# Side-chain swaps in a minibinder for Xanthomonas LprI

The target is a Xanthomonas protein of the LprI lysozyme inhibitor family, possibly a single domain of it.

Target sequence: MKPSKVKTDCSRVAAAKDREACFLALPAKECEALGSACLALQQARTIENEMAAAEKNIISKARASYASYTADDPAYLDDLEKDFAASANAWRTYRDTYCQAEPLVQGMSRNEQDALSTACKMSITRSRIEQLEQLAKSIP

The site is mostly helical. It combines nonpolar target residues (L39, A40, A115, L116 and, in a loop, M108) with polar S36, Q43 and Q106, acidic E32 and E112, and basic R126.

The starting binder, 64 residues long: SLEEFLIELKIFLDLAELLLTNFIKEAEKAEPTEKGEEKIKIRLKAISSVLEQIFSQIINHHFS

This is the structural model for those sequences.
Amino acid sequence: MKPSKVKTDCSRVAAAKDREACFLALPAKECEALGSACLALQQARTIENEMAAAEKNIISKARASYASYTADDPAYLDDLEKDFAASANAWRTYRDTYCQAEPLVQGMSRNEQDALSTACKMSITRSRIEQLEQLAKSIP
Amino acid sequence: SLEEFLIELKIFLDLAELLLTNFIKEAEKAEPTEKGEEKIKIRLKAISSVLEQIFSQIINHHFS
């Protein structure tokens, strides 16, 4: 037996959360060699990070643009941020439940559901990013 | 970017393989009756529609 390299077999990790973290930590080349499941996880994280950045940009622009509103309404900016965060969280719940259901609505099998759900989440999140970018453009 | 498109195309190809491999297994086990054949036809039409939808979403995102 010769240990020339330490090879992590992420598919052997028992807990689903730990298994995903294992795949997400792989170098891009190693993830690509493992196939579509690993690629899909890393691509989904990239898209999720883009959405999070778009959300932060909206709050940053709004706080700068509407800073003067606090003279008459001291809670304005904090309430804006709270309402937006609540909306963003609700949207993620909608996305996750919709994309779990969509494959079955389309007549797919249960063993196909998770892979199709991932594809659904990536697509719908990209549409959301476009919507968030348009909202950001509306901020003076 | 071209690289991001190629990543998503690879994901799509593996997804198509999953759906079509499952279909072939189902078709090989299907009863040679009118009902069995109808089920297989409906299943294939559903798979075709799903794959077409996903591929279009990839194309529209990267080339529209």

Two binder helices face this site. Swap positions always refer to the binder, and each design is made from and compared with the incumbent, the best design so far. All structures and outcomes here are computed, not measured in an assay.

## Design 1

What happens with E to H at position 8 and K to R at position 10?

Result: The pair is predicted to be tolerated, with binding about unchanged, and the starting design stays. In its first helix, E8 hydrogen-bonds to target Q43 and forms a salt bridge with target R126, while K10 pairs with target E32. The variant cannot be placed reliably, so its contacts are unknown.

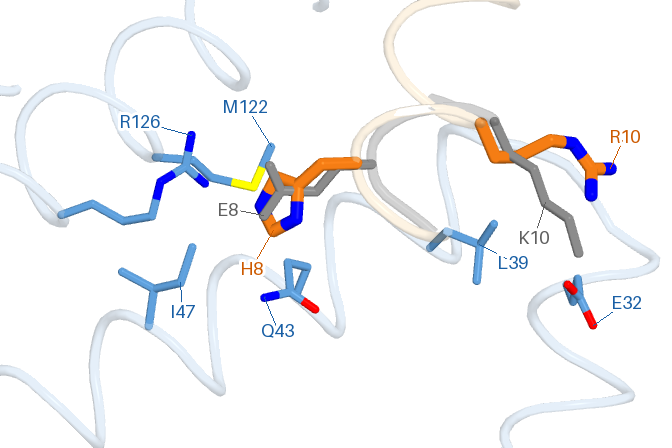
E to H at position 8 and K to R at position 10, with old side chains gray, new ones orange, and target residues including E32, Q43 and R126 blue. Each close-up shows one of several predicted models, with close polar atoms joined by dashes; the discussion ignores those that don't recur across predictions.

## Design 2

How does the binder fare with E to D at position 8 and L to F at position 18?

Result: It is predicted to bind better and becomes the incumbent. The shorter D8 keeps both links to target Q43 and R126, and F18 rests against target E112 as leucine did. Binder Q57 gains contact with target S123, while binder L15 and N22 lose target A115 and N111, respectively. A shorter acid or a broader ring may improve the fit, but neither is tested alone.

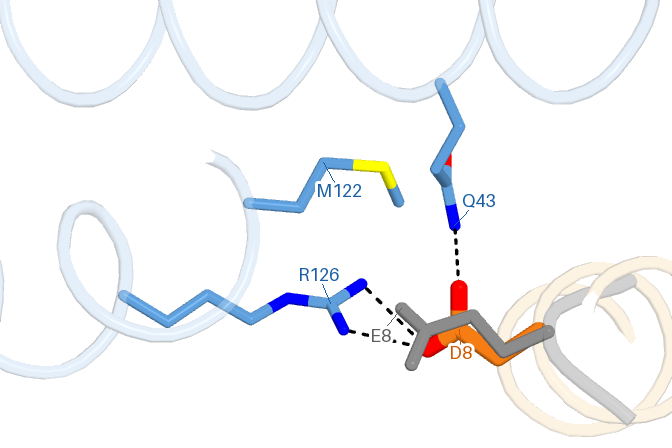
E to D at position 8, beside target Q43, M122 and R126.

## Design 3

What follows from D to E at position 8 and I to K at position 54?

Result: Computed binding goes down. E8 retains target Q43 and R126. In the second helix, I54 only grazes target L116 and A119, whereas K54 forms a salt bridge with target E102. That bridge may not repay the cost of taking a charge out of water, though the longer acid could also be responsible.

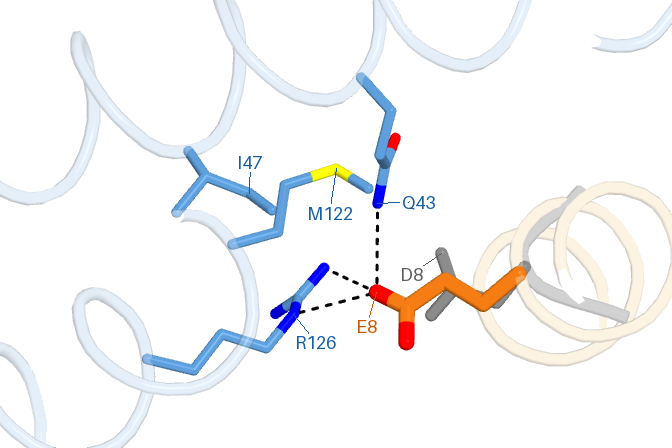
D to E at position 8, near target Q43 and R126.

## Design 4

What does D to F at position 14 do?

Result: This swap is predicted to boost binding greatly and is carried forward. D14, in the first helix, touches and hydrogen-bonds to target S36; F14 keeps only the packing. The contacts alone do not explain so large a gain. Plausibly, a nonpolar ring is easier to shield from water than a carboxylate with no positive partner.

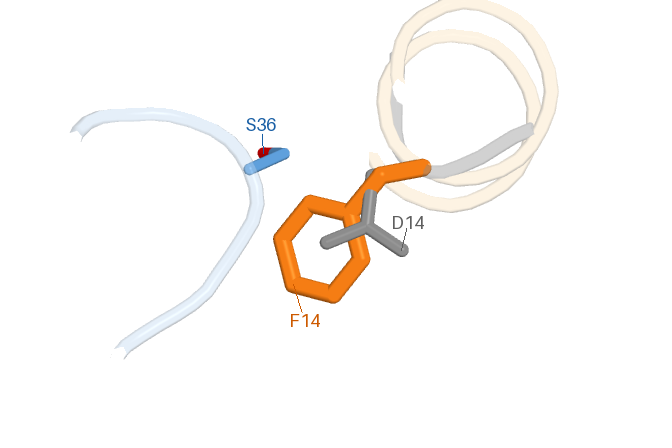
D to F at position 14, beside target S36.

## Design 5

How do F to D at position 14 and T to S at position 21 affect binding?

Result: The design is predicted to bind far worse. D14 regains its hydrogen bond to target S36, while binder I7 and K10 lose packing against target L39 and E32, respectively. Neither residue at position 21 contacts the target consistently, so undoing the previous swap is the likely cause.

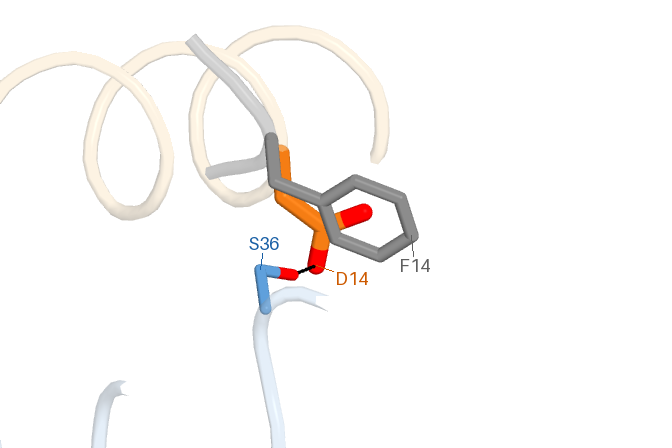
F to D at position 14, with target S36.

## Design 6

What is the effect of Q to E at position 57?

Result: It is predicted to be harmful. Both side chains lie against target S123 and hydrogen-bond to it, so the contacts offer no explanation. Their shapes are similar, suggesting that added negative charge is unwelcome on this part of the second helix.

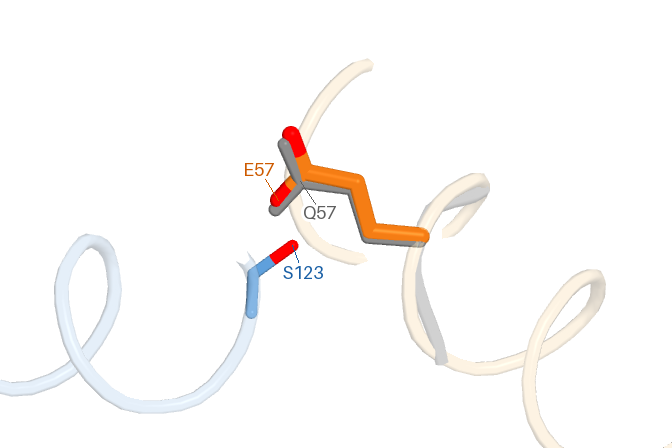
Q to E at position 57, next to target S123.

## Design 7

What comes of I to F at position 11 and H to Y at position 61?

Result: Computed binding goes up, and both swaps join the incumbent. I11 lies against target L39, A40 and Q43; F11 keeps target A40 and reaches target T118 and A119. Y61 still packs against target R126 but lacks histidine's hydrogen bond to it.

Elsewhere, backbone hydrogen bonds link binder E4 to target Q43 and binder K10 to target S36, while binder K10 and F14 lose packing. The ring at position 11 may help by spanning two helical stretches of the target, but the credit belongs to the pair.

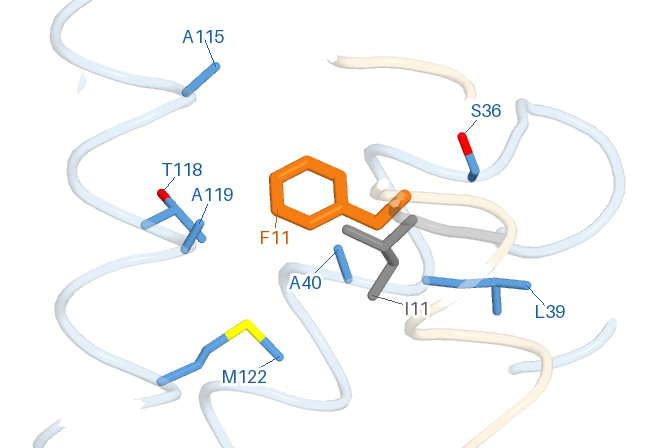
I to F at position 11, among target L39, A40, T118 and A119.

## Design 8

How does binding respond to L to M at position 19 and Q to E at position 57?

Result: The combination is predicted to be very damaging. L19, in the first helix, contacts target M108, E112 and L116, and methionine loses the first of these. E57 trades packing against target S123 for a hydrogen bond. That swap is already unfavorable in design 6, and lost contact with the loop may add to the cost.

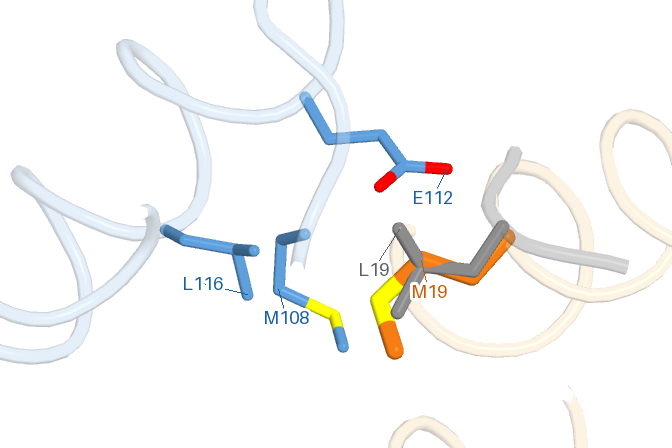
L to M at position 19, with target M108, E112 and L116.

## Design 9

What if L to M at position 19 comes with I to K at position 54?

Result: This design is predicted to bind worse. M19 again misses target M108, while K54 pairs with target E102 and touches target A119. The added salt bridge is not enough to make the combination favorable.

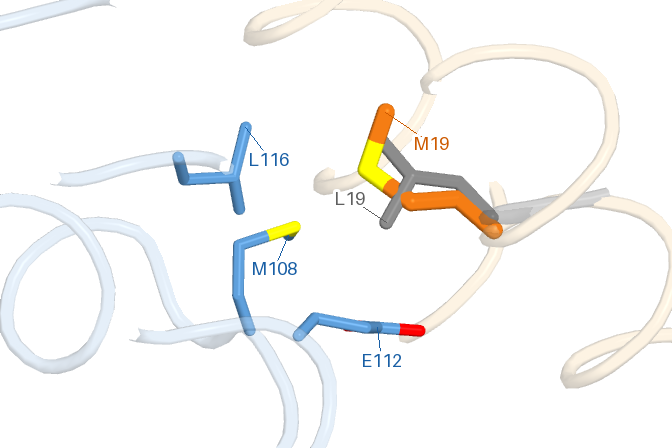
L to M at position 19, facing target M108, E112 and L116.

## Design 10

What happens with F to D at position 14 and A to N at position 46?

Result: Computed binding drops steeply. The incumbent's F14 only brushes target S36, whereas D14 hydrogen-bonds to it and binder K10 loses its own bond there. N46, like alanine, merely skims target Q106 and M108. Designs 4 and 5 point to D14 as the likely cause, and the ring's light contact suggests that avoiding the acid is much of its value.

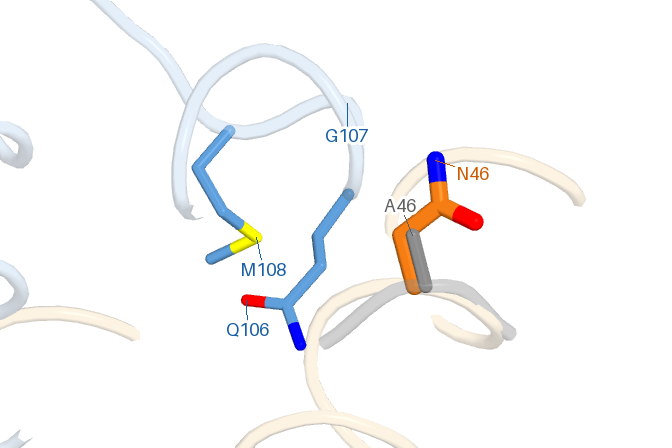
A to N at position 46, near target Q106, G107 and M108.

## Design 11

What does F to Y at both positions 11 and 18 do?

Result: The swaps are predicted to diminish binding. Y11 hydrogen-bonds to the backbone of target A115 and gains target A37, but loses target A119. Y18 hydrogen-bonds to target N111. Binder E4 loses its backbone bond with target Q43, and binder Q57 leaves target S123. The new bonds may not compensate for stripping water from the hydroxyls and disturbing the fit.

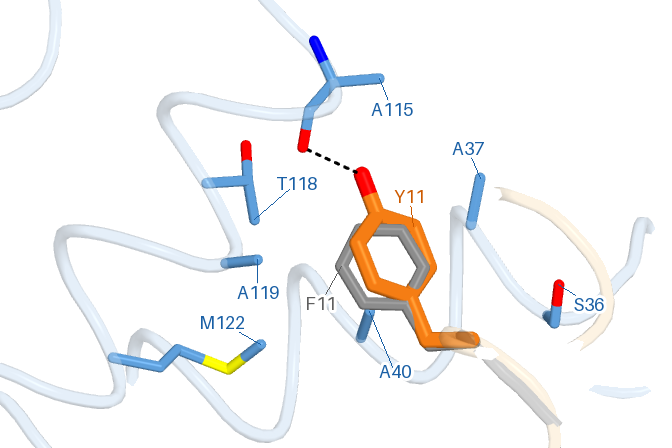
F to Y at position 11, among target A37, A40, A115, T118 and A119.

## Design 12

How does K to E at position 29 affect binding?

Result: It is predicted to be harmless but brings no clear gain, so the incumbent stays. Neither side chain holds a lasting contact with the target, which probably explains why reversing the charge matters little.

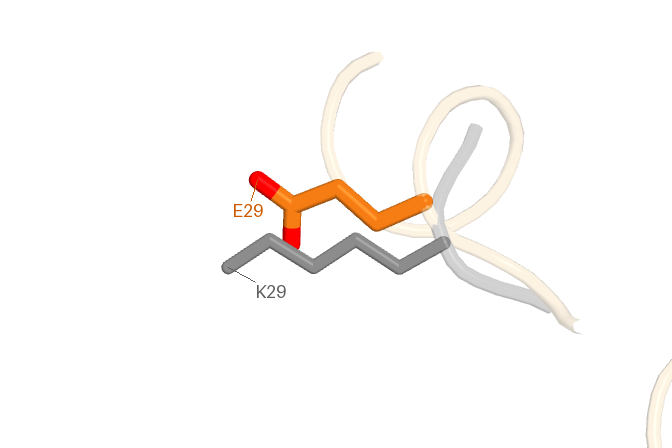
K to E at position 29, with no target residue near enough to draw.

## Design 13

What follows from I to T at position 7 and L to Y at position 19?

Result: The design is predicted to bind much worse. In the incumbent, I7 lies against target L39 and Q43, and L19 against target M108, E112 and L116. Threonine offers less nonpolar surface and tyrosine may be too bulky, but without a dependable model of the complex these remain guesses.

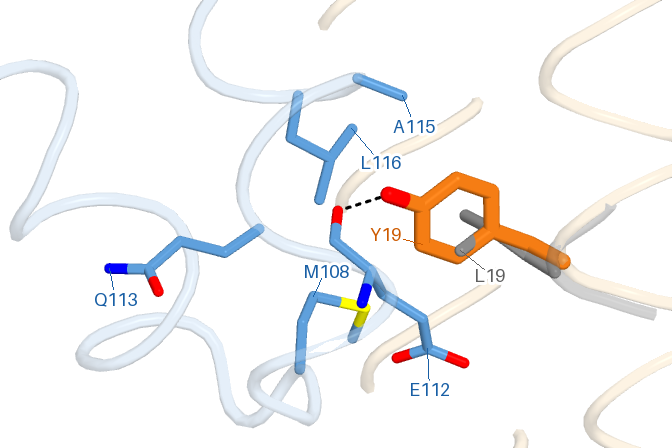
L to Y at position 19, near target M108, E112 and L116.

## Design 14

How does the binder fare with L to F at position 15 and R to E at position 43?

Result: The pair is predicted to be highly damaging. The incumbent's L15 touches target A115, and its R43, in the second helix, forms a salt bridge with target E112. The variant's placement is uncertain. A ring might crowd the target helix, and an acid at position 43 could turn attraction into repulsion.

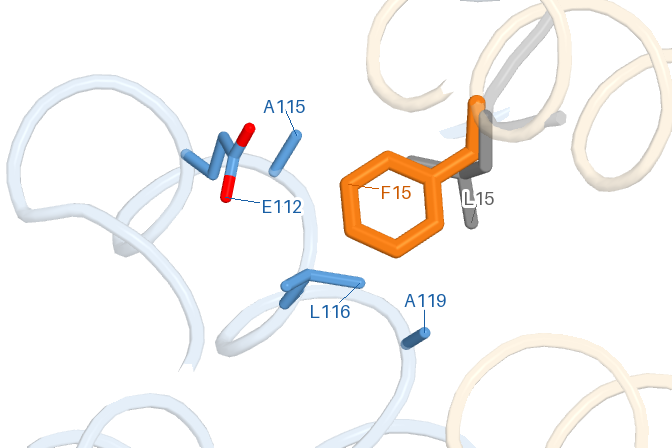
L to F at position 15, overlaid on the earlier design's pose, with target E112, A115, L116 and A119.

## Design 15

What comes of E to M at position 26 and R to H at position 43?

Result: Computed binding falls. M26 removes a negative charge near target E112 but makes no stable contact. H43 gives up the salt bridge to that same residue, instead hydrogen-bonding to the backbone of target G107 and touching target M108. Losing the bridge may outweigh any relief from repulsion.

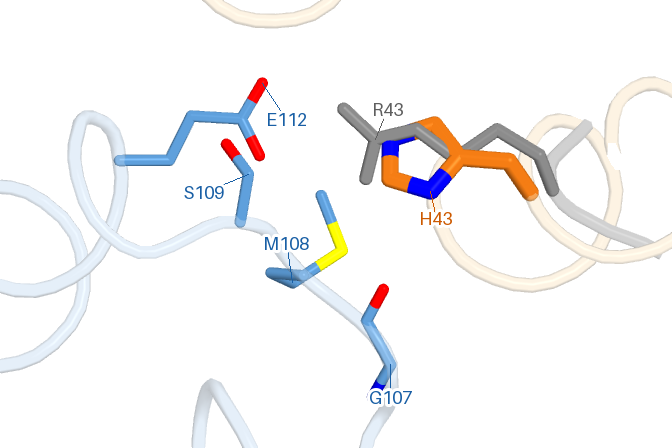
R to H at position 43, beside target G107, M108 and E112.

## Design 16

What does L to M at position 19 do alone?

Result: The swap is predicted to diminish binding. M19 keeps target E112 and L116 but loses target M108, as in designs 8 and 9. Branched leucine probably fills this space better than flexible methionine. This swap could therefore account for the decline in design 9 without any harm from binder K54.

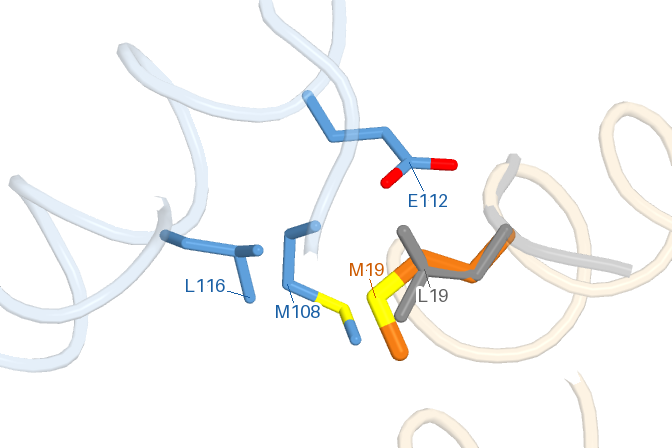
L to M at position 19, alongside target M108, E112 and L116.

## What this target wants from a binder

Design 7 is the best overall and is predicted to bind far better than the start, with a confidently modelled interface. It carries E to D at position 8, I to F at 11, D to F at 14, L to F at 18 and H to Y at 61.

Final sequence: SLEEFLIDLKFFLFLAEFLLTNFIKEAEKAEPTEKGEEKIKIRLKAISSVLEQIFSQIINYHFS

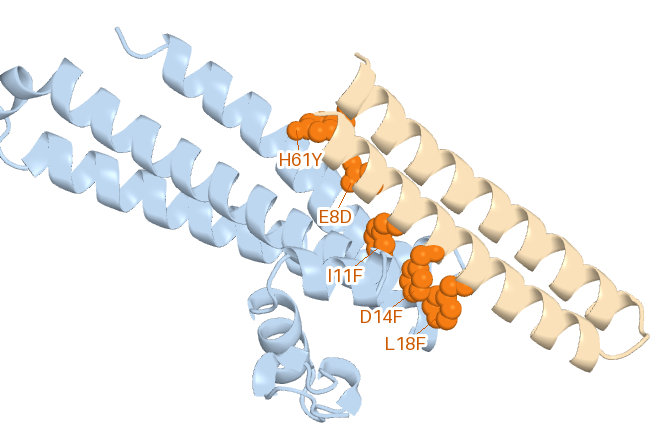
The final complex, with the target pale blue, the binder pale orange and side chains that differ from the start as orange spheres.

On the binder's first helix, the predictions favor phenylalanine at positions 11, 14 and 18, though only the gain at 14 is isolated. They also favor leucine at 19, reaching target M108, and a short acid at 8 for target Q43 and R126. Binder I7 and L15 supply further nonpolar packing.

On the second helix, they favor arginine at 43 opposite target E112 and neutral glutamine at 57 by target S123. Binder I47 and V50 cover target M108, and binder Y61 rests against target R126.

The predictions argue against aspartate at 14, glutamate at 57 and methionine at 19. Paired swaps also caution against lysine at 54, tyrosine at 11, 18 or 19, and replacing binder I7, L15 or R43. Overall, they favor well-fitted nonpolar side chains and the existing salt bridges over extra polar contacts.